The target is a TIR domain-containing protein from Xanthomonas: MTKKRAFISFDYHHDEGAKTMLAGQAKLPDSPFDFKDNSVDEHLTGDWQEKVKRRMDNVDVVIVLCGQHTHTAMGVAAELRIAKEKNKPYFLLAAYSDKTCTKPTSASETDKLYNWTWDNLKILIGGGR

The starting design is a 91-residue minibinder: QKKEELEKIKKKLTDRFQNIMWELLYKLFEKFDSLFQENKKKKKKNKGKKDEDDEEAEKIFKTVLKIPLYIQIIATKAFEFFLDFLIELLQ

In silico complex, binder last:
């Protein structure tokens, strides 16, 4: 099984903890994905969308980590839109099982919001929907 | 031939171990995150007062979240070592 390179899109104002946990799962033995986080909050820079487009050219899948306020996260909406424009595989992952999680405004009504389990993550990274 | 079957069983058992470990650690994460967010709401009610204590608290929170992940990594490696020991005994 070949590790997939992942881009993680998340609401940095609210969901940094969830992103930290997901990024850490890449380091687990037999993890299905790899994630390199060399950048800090690039959403605050003026040319960040061009950097996102370049990073998406170098990943195999986009993970949209959805928290309680993701429907208001303009950066996540833009990142998912860019992923769709580039025909990148993506999936939406609920950051919390005990809270109502919301989709970014660029998600379609048919985009499923998946529960965050180890089994689901492996299937979703492999392309299963 | 027997070794190959035992290695396949080892992979399956290790995968189940990680699934169980994540389910437990995810619940712990949710509890810590909820408590942290409640504390932020109380400070936010103090009229947008931003100080260095809030930034330090966020950094500490993210560091503490890594502990469950390290526990899972170490526990999984220990579990695999134990399975390797059993495979040698069965040979």
């Amino acid at each position: 099984m070949t590790k997939k390179r992942a881009f993680i899109s998340f609401d940095y104002h609210h969901d940094e903890g969830a992103k930290t946990m997901l990024a850490g799962q890449a380091k687990l033995p037999d993890s299905p994905f790899d994630f390199k986080d060399n950048s800090v909050d690039e959403h605050l820079t003026g040319d960040w969308q061009e950097k996102v487009k370049r990073r998406m050219d170098n990943v195999d899948v986009v993970i949209v980590l959805c928290g309680q306020h993701t429907h208001t996260a303009m950066g996540v909406a833009a990142e998912l839109r860019i992923a769709k424009e580039k025909n990148k595989p993506y999936f939406l992952l609920a950051a919390y099982s005990d809270k109502t999680c919301t989709k970014p405004t660029s998600a379609s009504e048919t985009d499923k919001l998946y529960n965050w389990t180890w089994d689901n993550l492996k299937i979703l990274i492999g392309g299963g929907r | 031939q027997k070794k190959e079957e035992l290695e396949k069983i080892k992979k399956k058992l290790t995968d189940r171990f990680q699934n169980i470990m994540w389910e437990l650690l995810y619940k712990l994460f949710e509890k810590f995150d909820s408590l942290f967010q409640e504390n932020k709401k109380k400070k936010k009610k103090n009229k947008g007062k931003k100080d260095e204590d809030d930034e330090e608290a966020e950094k500490i929170f993210k560091t503490v979240l890594k502990i469950p992940l390290y526990i899972q990594i170490i526990a999984t490696k220990a579990f695999e070592f134990f399975l390797d020991f059993l495979i040698e005994l069965l040979q």

Two binder helices lie against a site that includes the target's helix running from Glu16 to Lys27, the loop after it, the Ala95 to Lys99 loop, and the stretch from Trp116 to Lys122. Every structure and outcome here is a computed prediction, and no binding was measured. Each design is made from, and compared with, the best so far, called the incumbent.

Q: Is L65V/Q72H predicted to bring a gain in affinity?

A: No, predicted affinity falls. On the binder's second helix, Leu65 rests against the target's Gly17 and Met21, whereas the shorter valine meets Thr20 instead. Histidine keeps the glutamine's contact with target Leu28, but the binder's Ile73 and Thr76 lose contacts nearby. The starting design remains the incumbent.

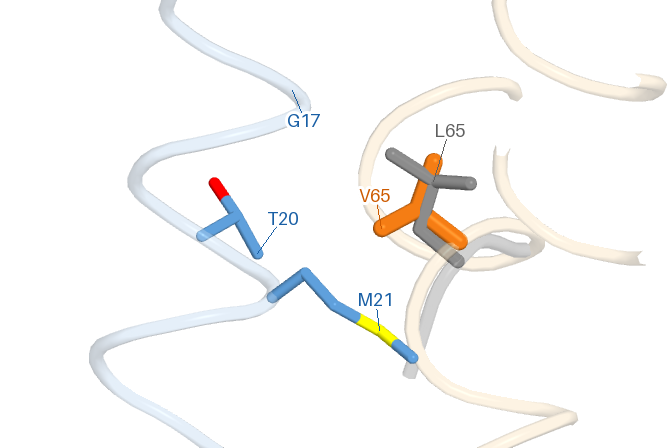
L65V beside target Gly17, Thr20 and Met21, with the old side chain gray, the new one orange and target residues blue. In every panel, a dashed line is a polar contact in that particular model; the text counts only contacts that most of the models share.

Q: True or false: Y26K/L69N is expected to make a weaker binder.

A: True, it is predicted to be far weaker. Tyr26, on the binder's first helix, lies against target Trp116 and hydrogen-bonds to the backbone of Ala95, Tyr96 and Ser97. Lysine still reaches Trp116 but keeps only the bond to Ala95. On the second helix, Asn69 retains leucine's contact with target Gly24 and loses Met21. Neither change is kept.

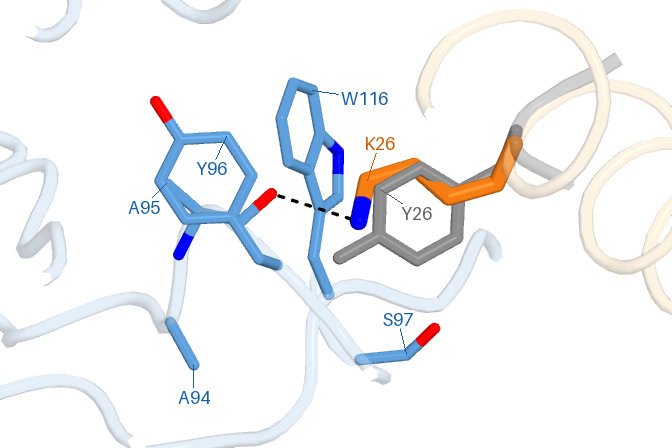
Y26K with target Ala95, Tyr96, Ser97 and Trp116.

Q: Would P68I/L69N be expected to bind less well than the incumbent?

A: No, better binding is predicted. The binder's Pro68 has no lasting target contact, while isoleucine reaches the target's Met21. Removing a proline may also steady the second helix. Here Asn69 keeps both of leucine's target partners, Met21 and Gly24, and adds a hydrogen bond to the Thr20 backbone. Either change could be responsible, and both carry forward in the new incumbent.

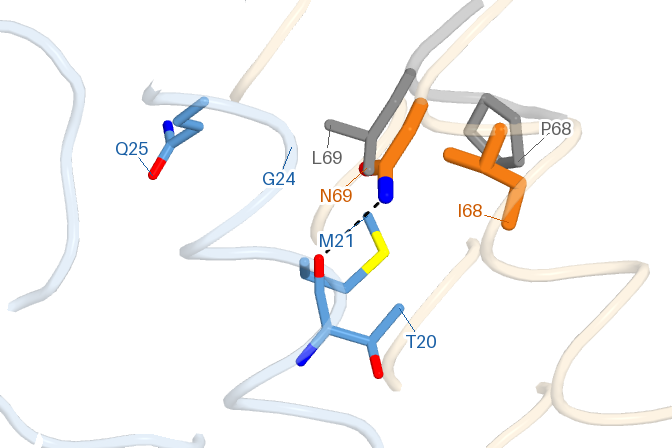
P68I/L69N with target Thr20, Met21, Gly24 and Gln25.

Q: Judge the Y26L/I73E design: does predicted binding drop?

A: Yes, it drops steeply in the model. Leu26 still touches target Trp116 but, lacking a hydroxyl, forms none of tyrosine's hydrogen bonds to the loop. On the binder's second helix, Glu73 gives up isoleucine's contact with target Lys27 and only grazes Leu28. The incumbent stands.

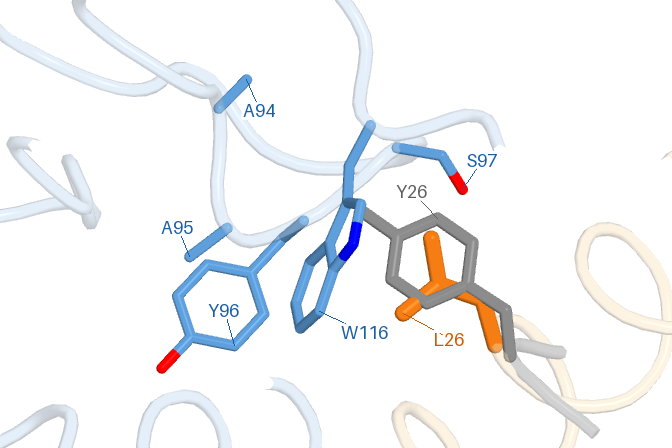
Y26L beside target Ala94 to Ser97 and Trp116.

Q: Statement: S34Q/N69T would impair recognition of the target. True?

A: Not true; predicted recognition stays about level. The binder's Ser34 hydrogen-bonds to target Lys99, while glutamine merely brushes Asp98. Thr69 stays against the target's Met21 and Gly24 without the bond to Thr20. Neither hydrogen bond therefore seems essential, but with no gain the changes are set aside.

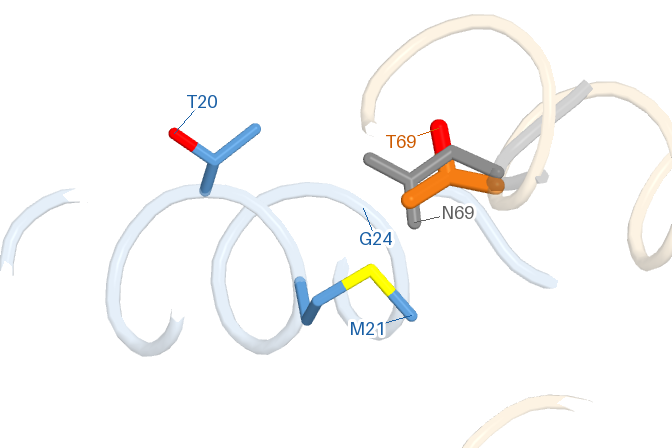
N69T with target Thr20, Met21 and Gly24.

Q: Is Q18G/N69D favourable or unfavourable for modelled binding?

A: Unfavourable, by prediction. Glycine removes the first-helix side chain that touches and hydrogen-bonds to target Trp118, and it may loosen the helix. Asp69 forms a salt bridge with target Lys27 but leaves Thr20, Met21 and Gly24. Polar links to the target's Trp116, Asp119 and Lys122 also disappear, so the new charge pair apparently cannot cover the losses. The design is dropped.

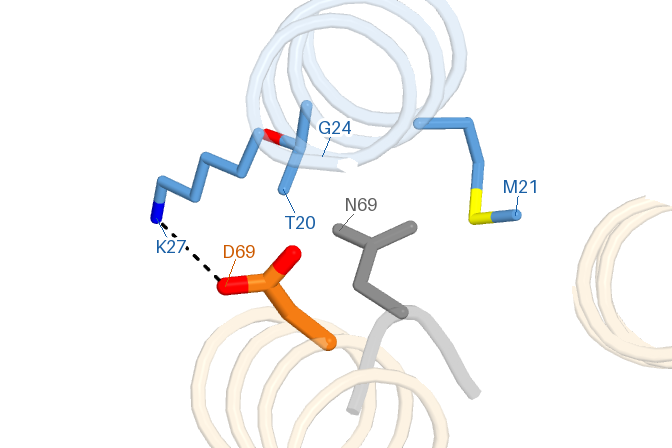
N69D with target Thr20, Met21, Gly24 and Lys27.

Q: Does E30Q/L65V bring a gain in computed affinity?

A: No, computed affinity is essentially unchanged. Glutamine preserves the hydrogen bonds from the binder's Glu30 to target Ser97, removes a negative charge beside Asp98 and bonds to that residue's backbone. Val65 holds the target's Thr20 and Met21 but loses Gly17. The changes may each be minor or may cancel, and the incumbent stays.

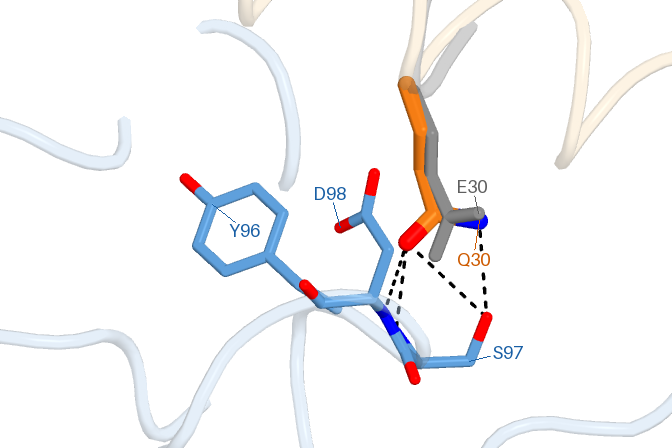
E30Q with target Tyr96, Ser97 and Asp98.

Q: True or false: Y26L/E80N weakens predicted binding.

A: True, predicted binding becomes much weaker. Asn80 removes a second-helix negative charge near target Asp30 and makes no lasting contact itself. Leu26 again keeps only target Trp116. Every design lacking the binder's Tyr26 has fallen sharply, each with a different partner change, which points to its hold on the loop as the likely reason. Both changes are discarded.

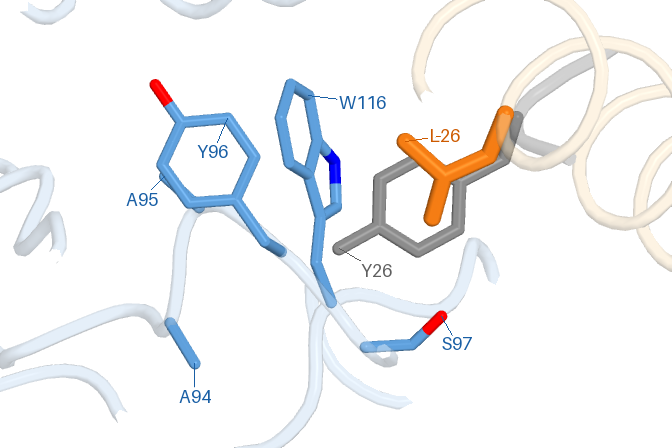
Y26L with target Ala95, Tyr96, Ser97 and Trp116.

Q: Would K62N/L65N be expected to bind less well than the incumbent?

A: Yes, far weaker binding is predicted. The binder's Lys62 forms a salt bridge with target Glu16 that neutral asparagine cannot make. One turn along, Leu65 covers the target's Gly17, Thr20 and Met21, a largely nonpolar patch that the polar Asn65 only skims. The second helix thus loses neighbouring footholds together, and the incumbent is retained.

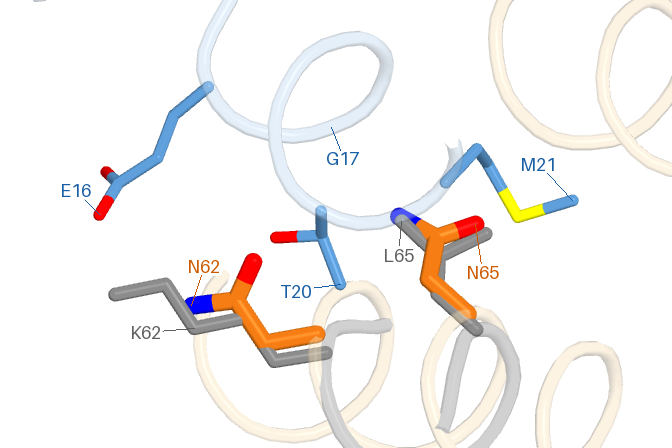
K62N/L65N with target Glu16, Gly17, Thr20 and Met21.

Q: Judge the W22Y/E30A design: does modelled binding drop?

A: Yes, it is predicted to drop sharply. No reliable placement of this binder emerges, so its contacts are unknown. In the incumbent, first-helix Trp22 nestles among target Met21, Gln25, Trp116 and Thr117 and hydrogen-bonds to the Trp116 backbone. Tyrosine may fill that space poorly, and alanine cannot make glutamate's bonds to target Ser97. Neither change carries forward.

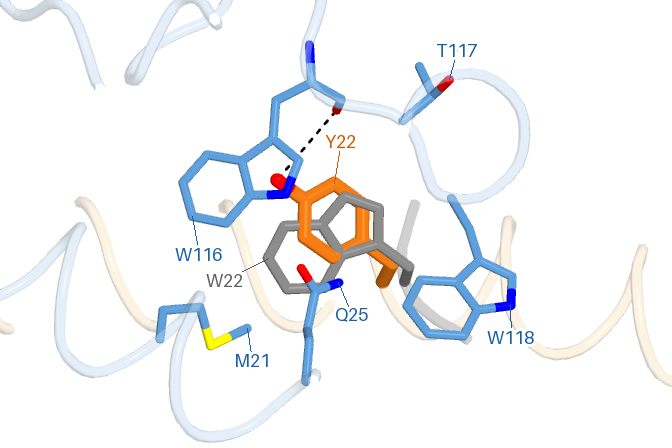
W22Y with target Met21, Gln25 and Trp116 to Trp118.

Q: Statement: E30F/E80P would impair recognition of the target. True?

A: True, predicted recognition is badly impaired. Phe30 lies against the target's Tyr96, Asp98 and Lys99 but forfeits the hydrogen bonds to Ser97, and the binder's Tyr26 no longer leans on target Tyr96. Pro80 has no stable target contact and may distort the second helix. Relieving like-charge pairings is evidently not enough here, and the incumbent stands.

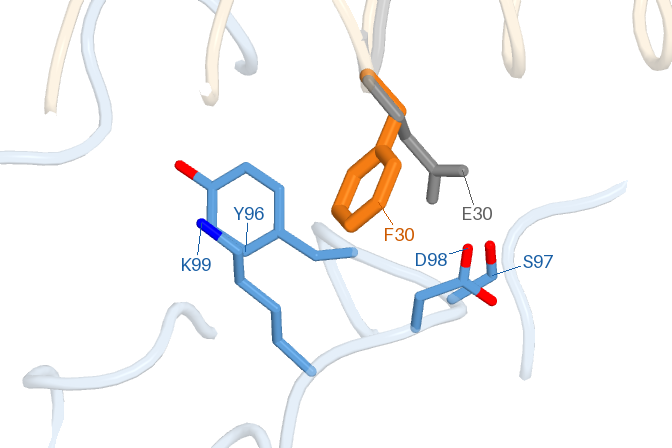
E30F beside target Tyr96 to Lys99.

Q: Is N19Q/S34P favourable or unfavourable for predicted binding?

A: Unfavourable in the model. The binder's Asn19 hydrogen-bonds to the side chain and backbone of target Asp119. The longer glutamine loses these bonds, though it still touches Trp118. Pro34 gives up the bond to target Lys99 and may strain the first helix, while the binder's Trp22 loses its bond to target Trp116. The design is not kept.

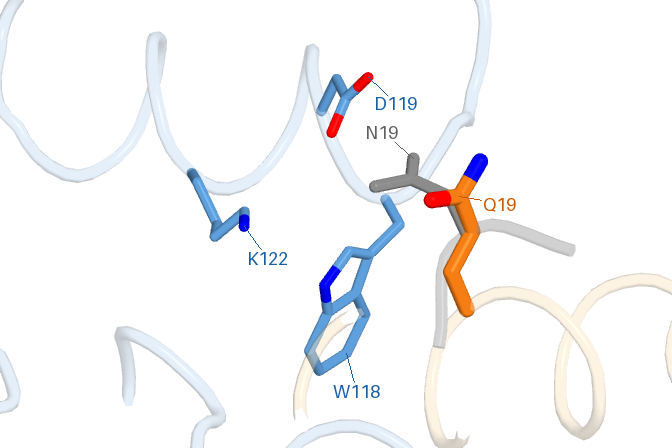
N19Q with target Trp118, Asp119 and Lys122.

Q: Is F29I/Q72I predicted to bring a gain in affinity?

A: No, predicted affinity falls greatly, and the binder's position is too uncertain to read contacts from. In the incumbent, first-helix Phe29 spans the target's Gly17, Ala18, Met21 and Tyr96, and Gln72 touches target Leu28. A smaller, branched isoleucine may fail to fill the ring's space, although the change at 72 could also contribute. Both are dropped.

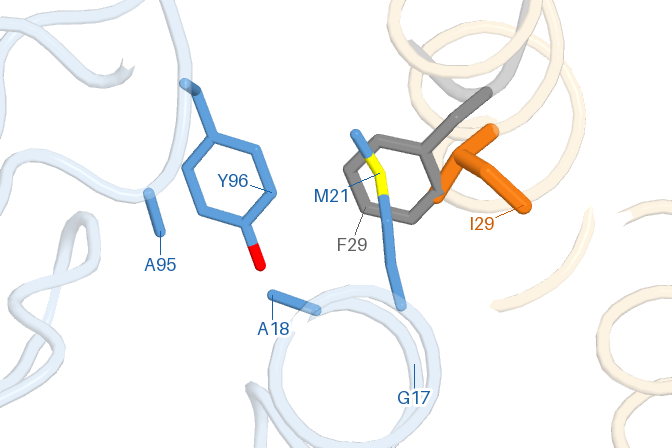
F29I with target Gly17, Ala18, Met21 and Tyr96.

Q: True or false: F29K/S34D is expected to make a weaker binder.

A: True, a far weaker one is expected. Of phenylalanine's target partners, Lys29 keeps only Met21, and it brings a charge to a nonpolar spot. Asp34 gains a salt bridge with target Lys99 but sits near the like-charged Asp98. Together with the previous design, this suggests that the ring at binder position 29 matters. The incumbent remains.

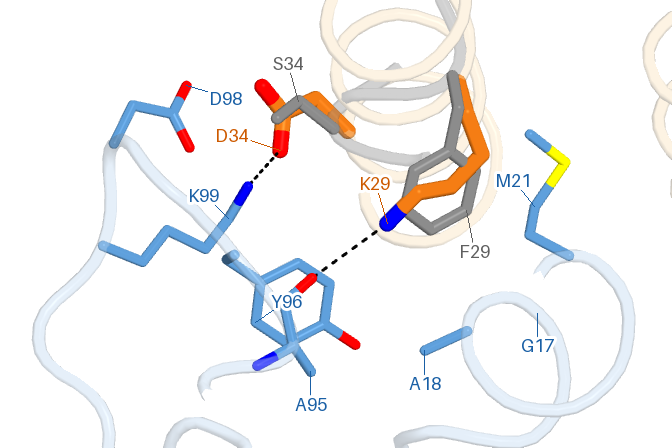
F29K/S34D with target Gly17, Ala18, Met21, Tyr96, Asp98 and Lys99.

Q: Would K62E/L65Y be expected to bind less well than the incumbent?

A: Yes, weaker binding is predicted. Glu62 turns the salt bridge with target Glu16 into a meeting of negative charges. Tyr65 covers the same target residues as leucine, and new hydrogen bonds reach the backbone of the target's His13 and His14. Charge reversal is thus the more visible explanation, though tyrosine's bulk may play a part. Neither change is adopted.

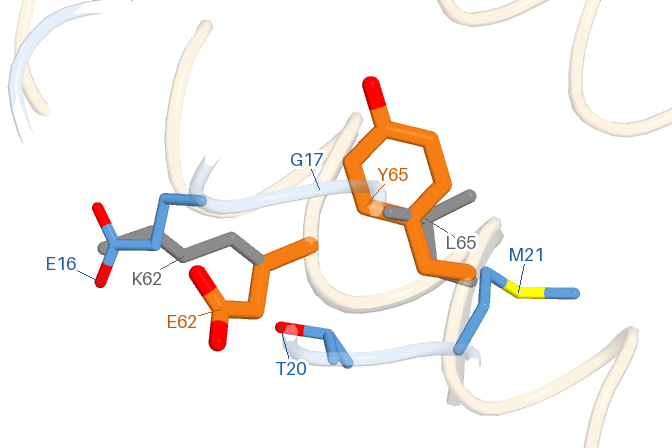
K62E/L65Y with target Glu16, Gly17, Thr20 and Met21.

Q: Judge the T14Q/Q72H design: does predicted binding drop?

A: No, it climbs in the model. On the binder's first helix, Gln14 only grazes target Asp30, as threonine does, and His72 keeps the contact with target Leu28. These contacts do not explain the gain. It may be indirect: the binder's Gln18 moves its hydrogen bond from target Trp118 to Asp30, and the binder's Glu80 no longer lies close to that aspartate. Both changes are kept.

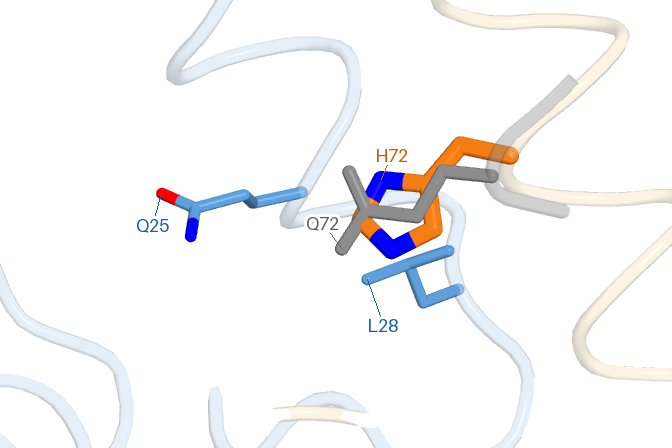
Q72H with target Gln25 and Leu28.

The best design overall carries T14Q/P68I/L69N/Q72H and is predicted, with a confidently modelled interface, to bind far better than the start: QKKEELEKIKKKLQDRFQNIMWELLYKLFEKFDSLFQENKKKKKKNKGKKDEDDEEAEKIFKTVLKIINYIHIIATKAFEFFLDFLIELLQ

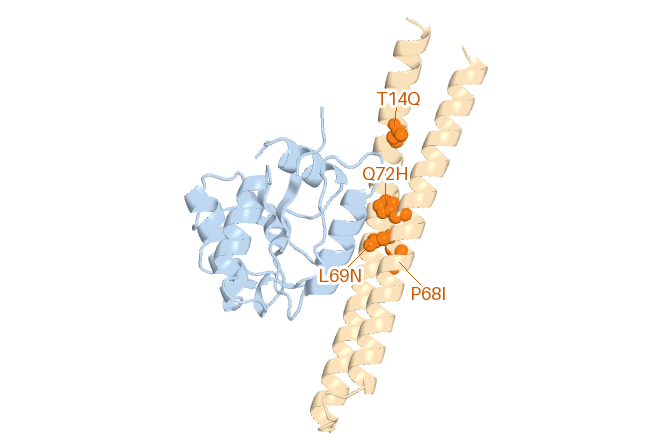
The final complex, with the target pale blue, the binder pale orange and side chains that differ from the start as orange spheres.

Against this target, the predictions favour a row of aromatic side chains on the binder's first helix: Trp22 between target Met21 and Trp116, Tyr26 bonding to the target backbone from Ala95 to Ser97, and Phe29 between target Gly17 and Tyr96. Beside them, they favour Asn19 facing target Asp119, and glutamate or glutamine at position 30 facing target Ser97.

On the second helix, they favour a positive Lys62 opposite target Glu16, hydrophobic residues at 65 and 68 near target Met21, and a small, neutral asparagine or threonine at 69. His72 is favoured together with Gln14, though the earlier pairing with Val65 is not. Since all changes come in pairs, each single-position preference is an inference.

The predictions argue against replacing the aromatic residues, putting polar or charged groups at binder positions 29 or 65 that pull away from their nonpolar patch, placing acids at 62 or 69, and introducing proline or glycine into the helices.